# Reading a minibinder's interface with the histone chaperone Asf1

Our target is the histone chaperone Asf1: MAKVQVANVAVLDNPSPFSNPIQFEITFECIEELKEDLEWKMIYVGCAESEEFDQILDTIYVGPIPEGRHMFVFQADPPDTSRIPVNDALGVTVVLLTCSYRSQEFVRVGYFINNEYTDPELRENPPPQPQFDKVQRNILADKPRVTRFKINWDDSSSSPTNAITEGMDAQSGVEETTQDVPSTLGFTENTQNSMEVM

Our starting design is a minibinder of 77 residues: SILQVRSKNTGIVNFFLYLTDYELVQARIEYDPSEGMYIIRIYHYRDGRIVALLDEEYAETQEELMEVVREYLEALQ

This is the structural model for those sequences.
Amino acid sequence: MAKVQVANVAVLDNPSPFSNPIQFEITFECIEELKEDLEWKMIYVGCAESEEFDQILDTIYVGPIPEGRHMFVFQADPPDTSRIPVNDALGVTVVLLTCSYRSQEFVRVGYFINNEYTDPELRENPPPQPQFDKVQRNILADKPRVTRFKINWDDSSSSPTNAITEGMDAQSGVEETTQDVPSTLGFTENTQNSMEVM
Amino acid sequence: SILQVRSKNTGIVNFFLYLTDYELVQARIEYDPSEGMYIIRIYHYRDGRIVALLDEEYAETQEELMEVVREYLEALQ
Repeated sequence: MAKVQVANVAVLDNPSPFSNPIQFEITFECIEELKEDLEWKMIYVGCAESEEFDQILDTIYVGPIPEGRHMFVFQADPPDTSRIPVNDALGVTVVLLTCSYRSQEFVRVGYFINNEYTDPELRENPPPQPQFDKVQRNILADKPRVTRFKINWDDSSSSPTNAITEGMDAQSGVEETTQDVPSTLGFTENTQNSMEVM
Repeated sequence: SILQVRSKNTGIVNFFLYLTDYELVQARIEYDPSEGMYIIRIYHYRDGRIVALLDEEYAETQEELMEVVREYLEALQ
């Protein structure tokens, strides 16, 4: 069974200027003390059609993790705007939070982001080069998309993969990259079959 | 519970202690190579925003750093 479950993710300072740090307050439950740290990543998806434009904004290590409920803030600088494709800079983008244990990703939380100018004239007539200093970033915090993967939590024998569910449904039959529309402010281990990315 | 949160990219270390559901204290630790010292900054958050810098401390060694961190952990209990 999964030793760690994400209980809540809150988005701080949201909406905000695009150039502000992205801040998530993460609550998770640990049912059995871990021997190693959790590895969290924040990934900005600059183009939904191509992973080429994904940016890892930061990687953090969180620990030690005794049994119980834990909370922390993951803050990272915003993406490098020069690496964002012009045609995908405004409108809908994605930020991902991933957590791994012993280099095995077990949970992925995705959010849609609305990026738009606050100035109506710029919205009506967007310049050919985006003016990110005039863009408001609004992370859709009430509609996280949660995907869970089965991993090996023990350091002894190992045969499972973290890419797909092997027919052992220890985490509610969640598949890789599958996406749910979980409830706001309260994650539960009750996900249904996933849906495609919008 | 107090977790150590360490950035791979920056090496900055944070500790978060929740006082209430709406208030927390962040101890942010970074090393300044130009000064050869650790800098410890203590921030107070309310409703998801930093509302104060409560303190700024310096340490030359990891032993000194851990003593400063321990003192703050005790004060927040």

Everything here is in silico: both the structures and the binding outcomes are a model's predictions, not measurements.

The site is made mostly of beta strands. The binder's first strand and the following loop run alongside the target, making backbone hydrogen bonds to its Thr59, Tyr61 and Gly63. Binder Leu3 and Val5 meet a hydrophobic patch that includes target Val62 and Phe72, while the second strand lays Phe16 and Tyr18 across target Met71, Phe72 and Val73.

Every mutation is in the binder. Each mutant is made from the running best, initially the starting design, and compared with it.

## 1. Glutamine 4 to proline, lysine 8 to glutamate

The mutant with glutamine 4 to proline and lysine 8 to glutamate is predicted to be a far weaker binder than the running best. Binder Gln4 and Lys8 make backbone hydrogen bonds to target Gly63 and Thr59 respectively, but the mutant cannot be placed reliably. Proline lacks an amide hydrogen and may disrupt strand pairing, while glutamate brings negative charge near target Asp58. Either could be responsible, and neither is kept.

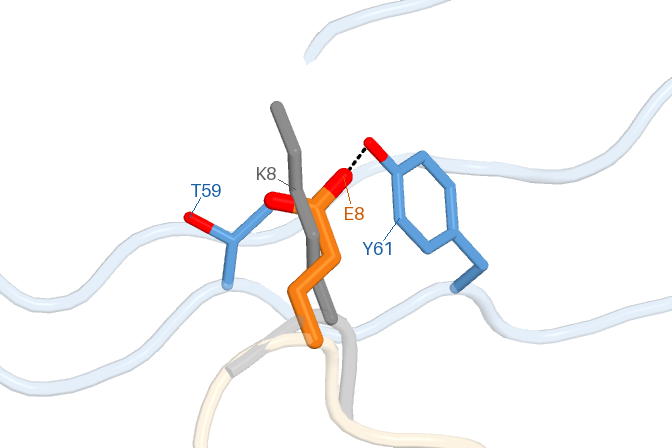
Lysine 8 to glutamate, with the old side chain in gray, the new one in orange, and target Thr59 and Tyr61 in blue. The close-ups each come from a single predicted structure, whose polar contacts are dashed; a bond that most other predictions lack is treated as absent in the text.

## 2. Phenylalanine 16 to tyrosine

Once we change phenylalanine 16 to tyrosine, the binder is expected to grip the target far more loosely. Its Phe16 rests on target Phe72 and Val73, and with tyrosine no convincing complex emerges. The only addition is a hydroxyl, which is probably costly to bury against these nonpolar residues.

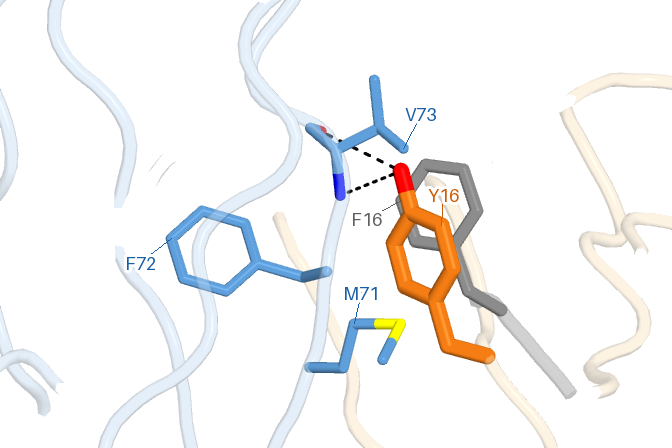
Phenylalanine 16 to tyrosine, beside target Met71, Phe72 and Val73.

## 3. Glutamine 4 to tyrosine, lysine 8 to threonine

With glutamine 4 to tyrosine and lysine 8 to threonine, predicted affinity stays about where it was. The binder shifts, yet both positions keep their backbone hydrogen bonds. Its Tyr4 adds a hydrogen bond to target Asp37 and packing against Asp37, Gly63 and Pro64, and its Thr8 adds a bond to the backbone of target Thr59. Extra contacts, then, need not mean a better design, and we stay with the start.

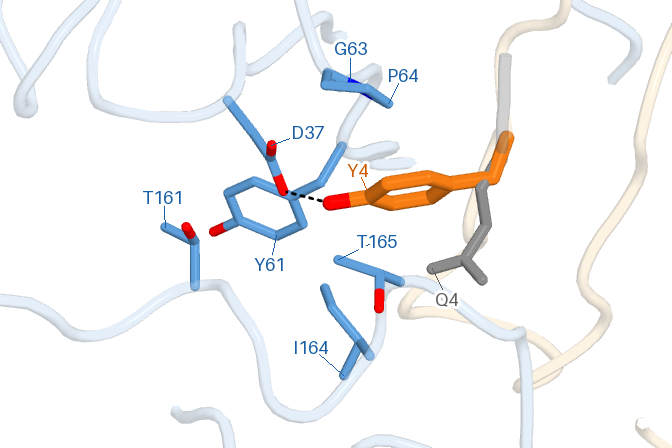
Glutamine 4 to tyrosine near target Asp37, Tyr61, Gly63 and Pro64, with the old binder laid onto the new pose.

## 4. Valine 5 to methionine

The valine 5 to methionine mutant is modelled as a much weaker binder than the running best. Binder Val5 nestles among target Ile60, Val62 and Phe72, whereas the mutant has no dependable placement. Valine is short, branched and well suited to strands; the longer methionine probably does not fit the space.

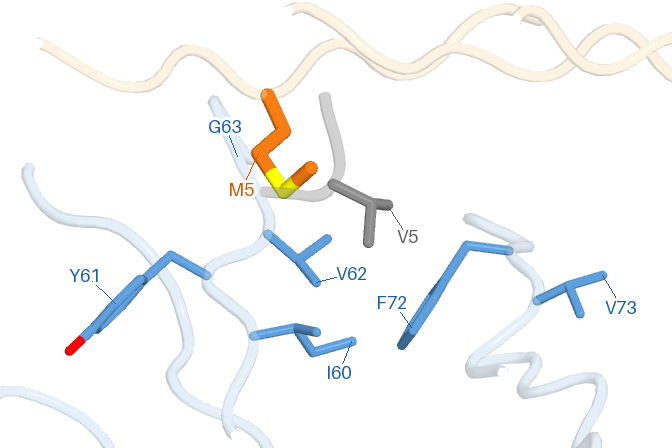
Valine 5 to methionine near target Ile60, Val62 and Phe72, with the mutant laid onto the earlier pose.

## 5. Phenylalanine 16 to isoleucine

Change phenylalanine 16 to isoleucine, and the predicted grip becomes far looser. We lose any clear picture of the complex, including the packing against target Phe72 and Val73. Isoleucine is hydrophobic too, so taken with the tyrosine result, this suggests a need for a flat, wholly nonpolar ring.

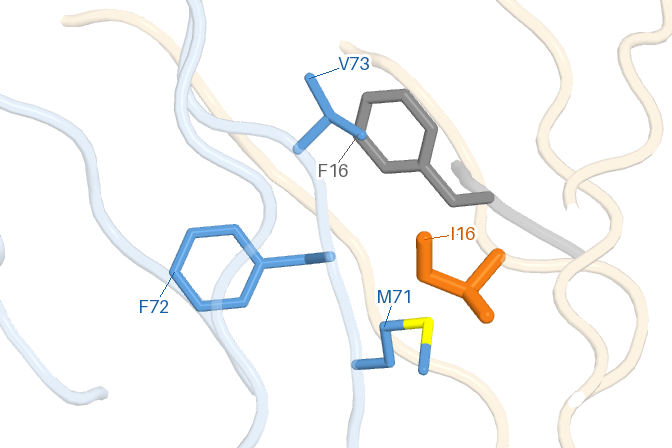
Phenylalanine 16 to isoleucine, beside target Met71, Phe72 and Val73.

## 6. Tyrosine 45 to tryptophan

With tyrosine 45 to tryptophan, the computed affinity rises. On the binder's fourth strand, Tyr45 only grazes target Gln23, and the larger tryptophan also brushes target Leu12 and Val73. Elsewhere, binder Arg6 gains a salt bridge to target Asp37. Either may help, though the tryptophan's contacts are too light to explain much alone. This mutant becomes the running best.

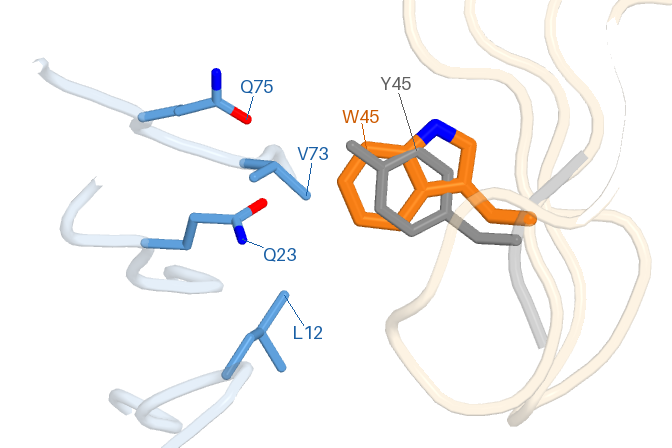
Tyrosine 45 to tryptophan, near target Leu12, Gln23, Val73 and Gln75.

## 7. Leucine 3 to valine, phenylalanine 16 to isoleucine

Combining leucine 3 to valine with phenylalanine 16 to isoleucine gives a far weaker predicted binder. In the running best, Leu3 and Phe16 both lean on target Phe72; the mutant finds no reliable position. Valine may be too short, but isoleucine at 16 was already damaging alone, so we cannot judge position 3 from this pair.

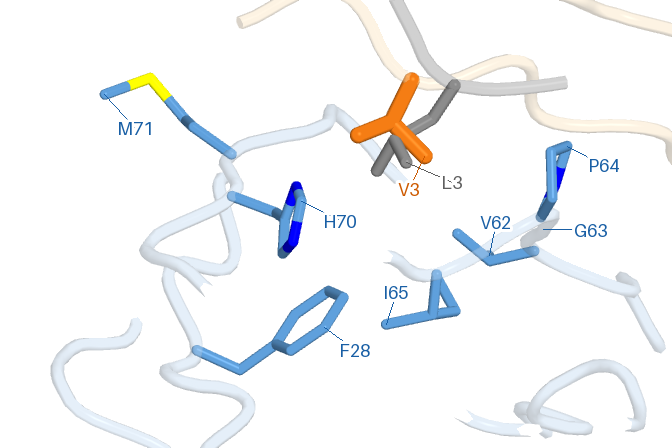
Leucine 3 to valine, near target Phe28, Val62, Ile65 and His70.

## 8. Arginine 6 to methionine

Once we change arginine 6 to methionine, the binder is predicted to hold on more loosely. The backbone hydrogen bond to target Tyr61 survives, but the packing on that residue and the salt bridge to target Asp37 both go. Binder Trp45 settles against target Leu12, apparently without compensating. Arginine's charge and reach both seem useful, and it stays.

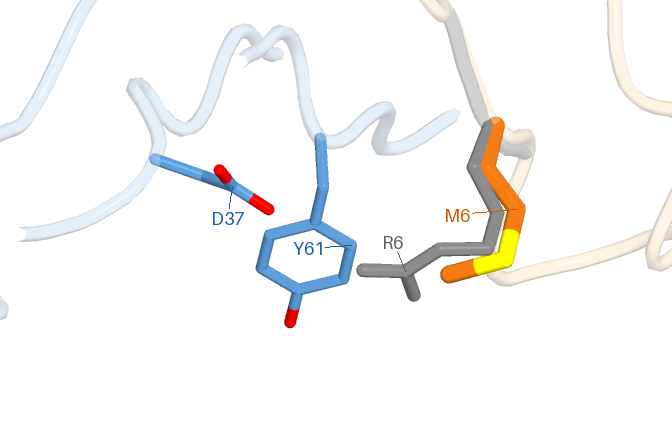
Arginine 6 to methionine, beside target Asp37 and Tyr61.

## 9. Arginine 6 to proline

With arginine 6 to proline, modelled affinity falls steeply, and no trustworthy complex remains. Like methionine, proline cannot form the salt bridge to target Asp37, but it also cannot donate a backbone hydrogen bond. Disrupted pairing with target Tyr61 would explain the larger loss.

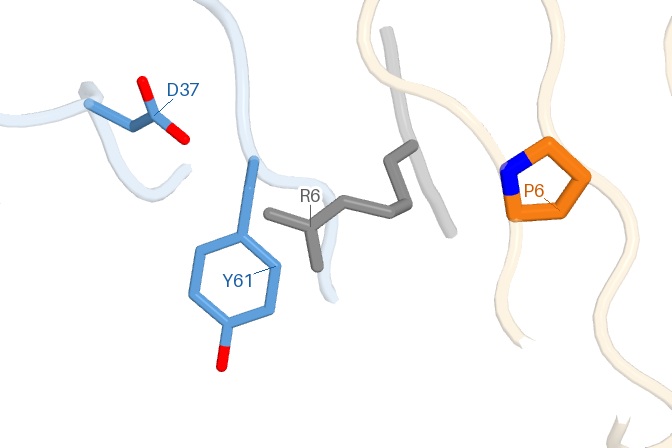
Arginine 6 to proline near target Asp37 and Tyr61, with the mutant laid onto the earlier pose.

## 10. Tryptophan 45 to glutamine

The tryptophan 45 to glutamine mutant is about level with the running best in predicted binding. Glutamine skims target Gln23 and gives up the light touches on target Leu12 and Val73. Meanwhile, binder Gly48 gains a backbone hydrogen bond to target Gln23, and binder Arg49 a salt bridge to target Asp13, perhaps making up the difference. A large ring seems optional here, though Trp45 is retained.

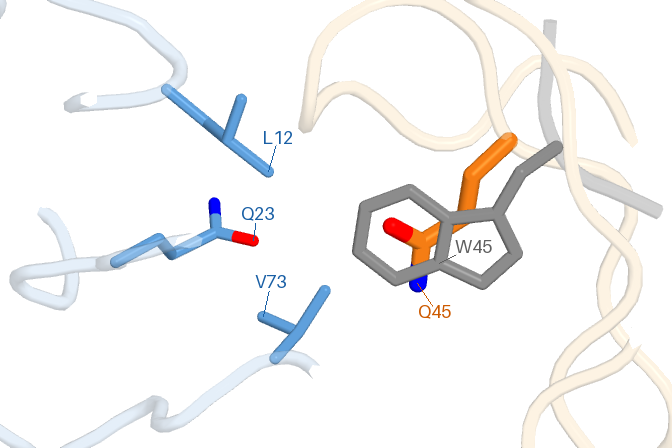
Tryptophan 45 to glutamine, near target Leu12, Gln23 and Val73.

## 11. Lysine 8 to methionine

After lysine 8 to methionine, the binder is expected to grip about as tightly as before. Both residues lie against target Thr59 and Tyr61 and make the backbone bond to Thr59. This loop position appears to work through its backbone and aliphatic stem, with little need for positive charge. Lysine stays.

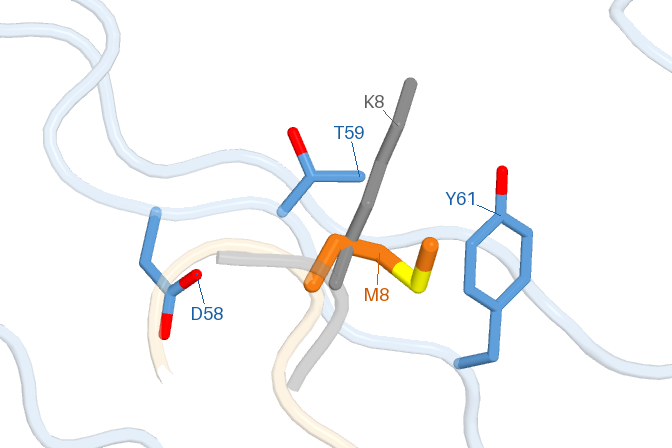
Lysine 8 to methionine, beside target Asp58, Thr59 and Tyr61.

## 12. Serine 7 to arginine

With serine 7 to arginine, predicted affinity drops sharply. Binder Ser7, at the end of the first strand, hydrogen-bonds to target Asp58. You might expect arginine to pair with that acid, yet the mutant cannot be placed with confidence. There may simply be no room for it.

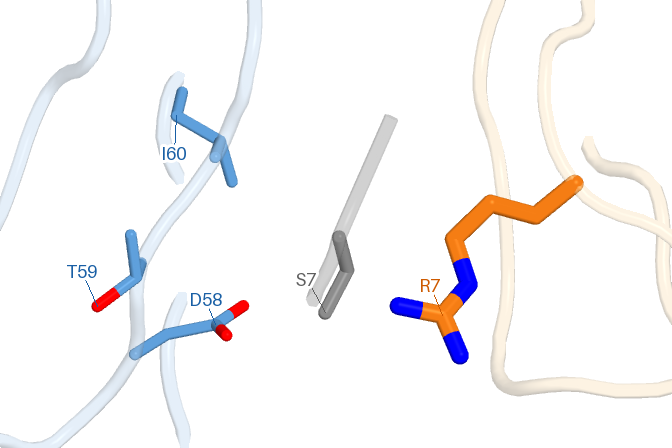
Serine 7 to arginine near target Asp58, Thr59 and Ile60, with the mutant laid onto the earlier pose.

## 13. Serine 7 to leucine

The serine 7 to leucine mutant is computed to be a far weaker binder, with no well-defined complex. Leucine's side chain cannot replace the hydrogen bond to target Asp58, and it would probably crowd that charged group with nonpolar bulk.

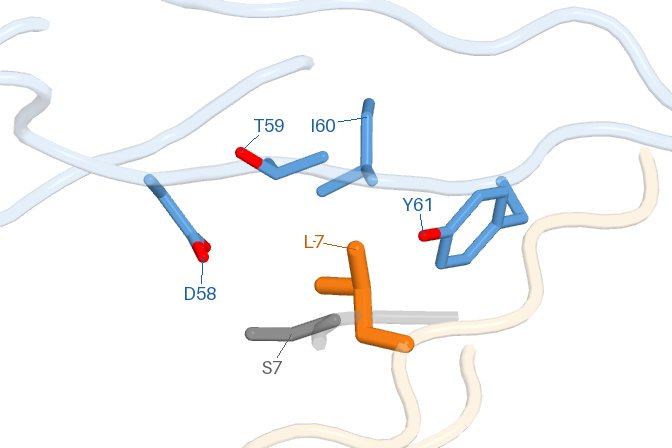
Serine 7 to leucine near target Asp58, Thr59, Ile60 and Tyr61, with the mutant laid onto the earlier pose.

## 14. Serine 7 to tyrosine

Once we change serine 7 to tyrosine, the modelled grip is far looser, and the binder's placement is again uncertain. Tyrosine has a hydroxyl, but carries it much farther out than the one that meets target Asp58. Three chemically different replacements, all larger than serine, now point toward a size limit.

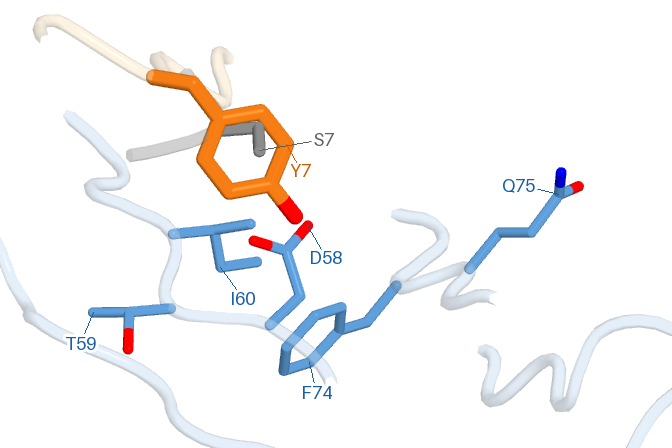
Serine 7 to tyrosine near target Asp58, Ile60, Phe74 and Gln75, with the mutant laid onto the earlier pose.

## 15. Glutamine 4 to glutamate, valine 69 to alanine

With glutamine 4 to glutamate and valine 69 to alanine, predicted affinity rises. Binder position 4 keeps its backbone bond to target Gly63, and position 69, in the binder's helix, has no steady target contact before or after.

The differences lie elsewhere. Binder Arg6 gains a hydrogen bond to the backbone of target Gly63, binder Leu24 meets target Met71, and binder Tyr18 leaves target Glu25 and packs against target Arg69. The benefit may be indirect, and we cannot assign it to either mutation. Both join Trp45 in the new running best.

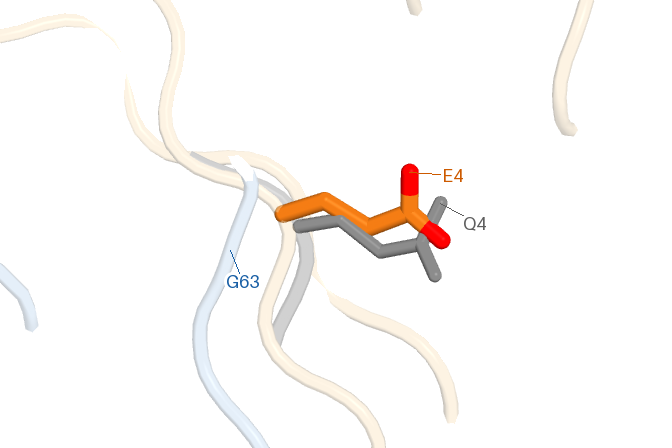
Glutamine 4 to glutamate, beside target Gly63.

## 16. Glutamate 4 to alanine

The glutamate 4 to alanine mutant is predicted to bind far more weakly, although the backbone bond to target Gly63 remains. Binder Leu3 trades target Phe72 for Ile65, binder Arg6 loses its packing on target Tyr61 and its bond to target Gly63, and binder Tyr18 returns to target Glu25. Position 4's own contacts do not explain the loss; perhaps a longer side chain helps seat its neighbors. Glutamate stays.

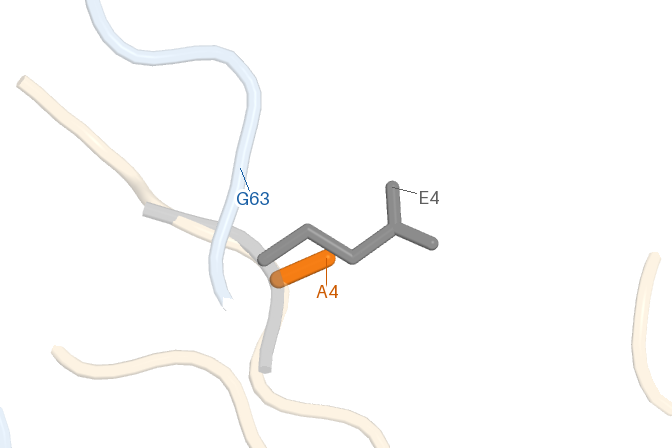
Glutamate 4 to alanine, beside target Gly63.

## 17. Asparagine 9 to serine, tryptophan 45 to tyrosine

Once we change asparagine 9 to serine and tryptophan 45 to tyrosine, the expected grip is much looser. Binder position 9 loses its hydrogen bond to the backbone of target Leu57, though it gains one to target Asp58. Binder Trp45 by now rests on target Leu12 and Val73, whereas tyrosine makes no lasting contact. Both losses could contribute, and neither mutation is kept.

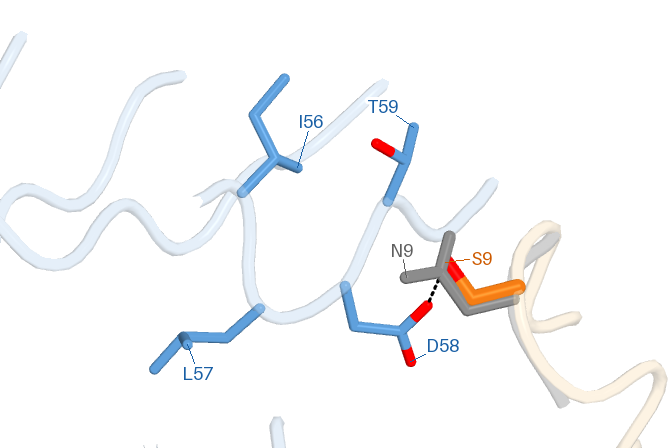
Asparagine 9 to serine, near target Ile56, Leu57, Asp58 and Thr59.

## 18. Tyrosine 18 to methionine

With tyrosine 18 to methionine, the computed affinity rises. Methionine lies against target Arg69 and Met71, just as tyrosine does, and binder Leu24 now also reaches target Phe72. A slimmer, flexible side chain may let the binder's sheet settle more snugly. This mutation is carried forward.

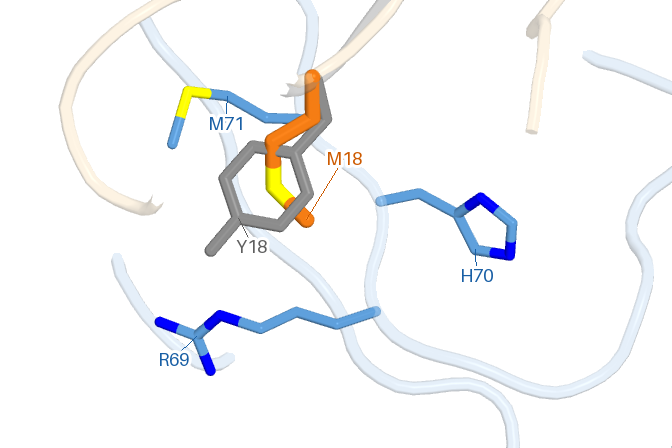
Tyrosine 18 to methionine, beside target Arg69, His70 and Met71.

## What Asf1 wants from a binder

Mutant 18 is our overall best, predicted to bind far better than the start. It carries glutamine 4 to glutamate, tyrosine 18 to methionine, tyrosine 45 to tryptophan and valine 69 to alanine.

Here is its sequence: SILEVRSKNTGIVNFFLMLTDYELVQARIEYDPSEGMYIIRIYHWRDGRIVALLDEEYAETQEELMEVAREYLEALQ

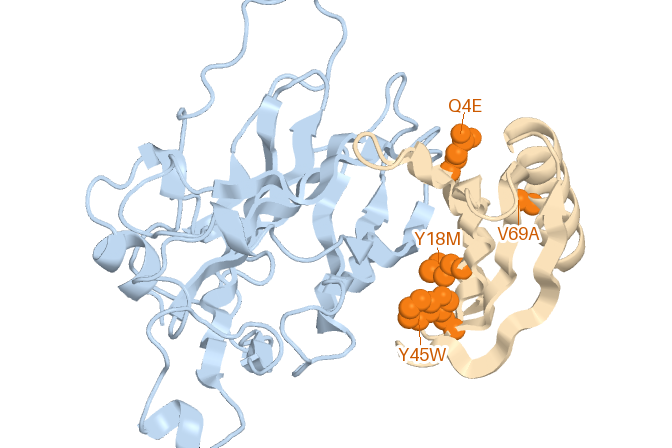
The whole final complex, with the target pale blue, the binder pale orange and the side chains that differ from the start as orange spheres.

The predictions favor a binder whose backbone pairs with target Thr59, Tyr61 and Gly63, beside a closely fitted hydrophobic cluster. Binder Leu3, Val5, Phe16 and Leu24 all converge on target Phe72, with a compact side chain preferred at 5 and a nonpolar aromatic ring at 16. At binder position 18, flexible methionine is favored over tyrosine.

Around that core, they favor arginine at 6, reaching target Asp37, and a small hydrogen-bonding serine at 7, facing target Asp58. Binder Asn9 also meets that aspartate, and binder Asp21 forms a salt bridge with target Arg69. Glutamate is much preferred to alanine at binder position 4. There is more freedom at 8, where lysine or methionine serves, and at 45, where tryptophan or glutamine does.

Finally, the predictions argue against proline in the pairing strand, extra bulk at binder positions 5 and 7, giving up the arginine at 6, and either adding a hydroxyl to the ring at 16 or taking that ring away.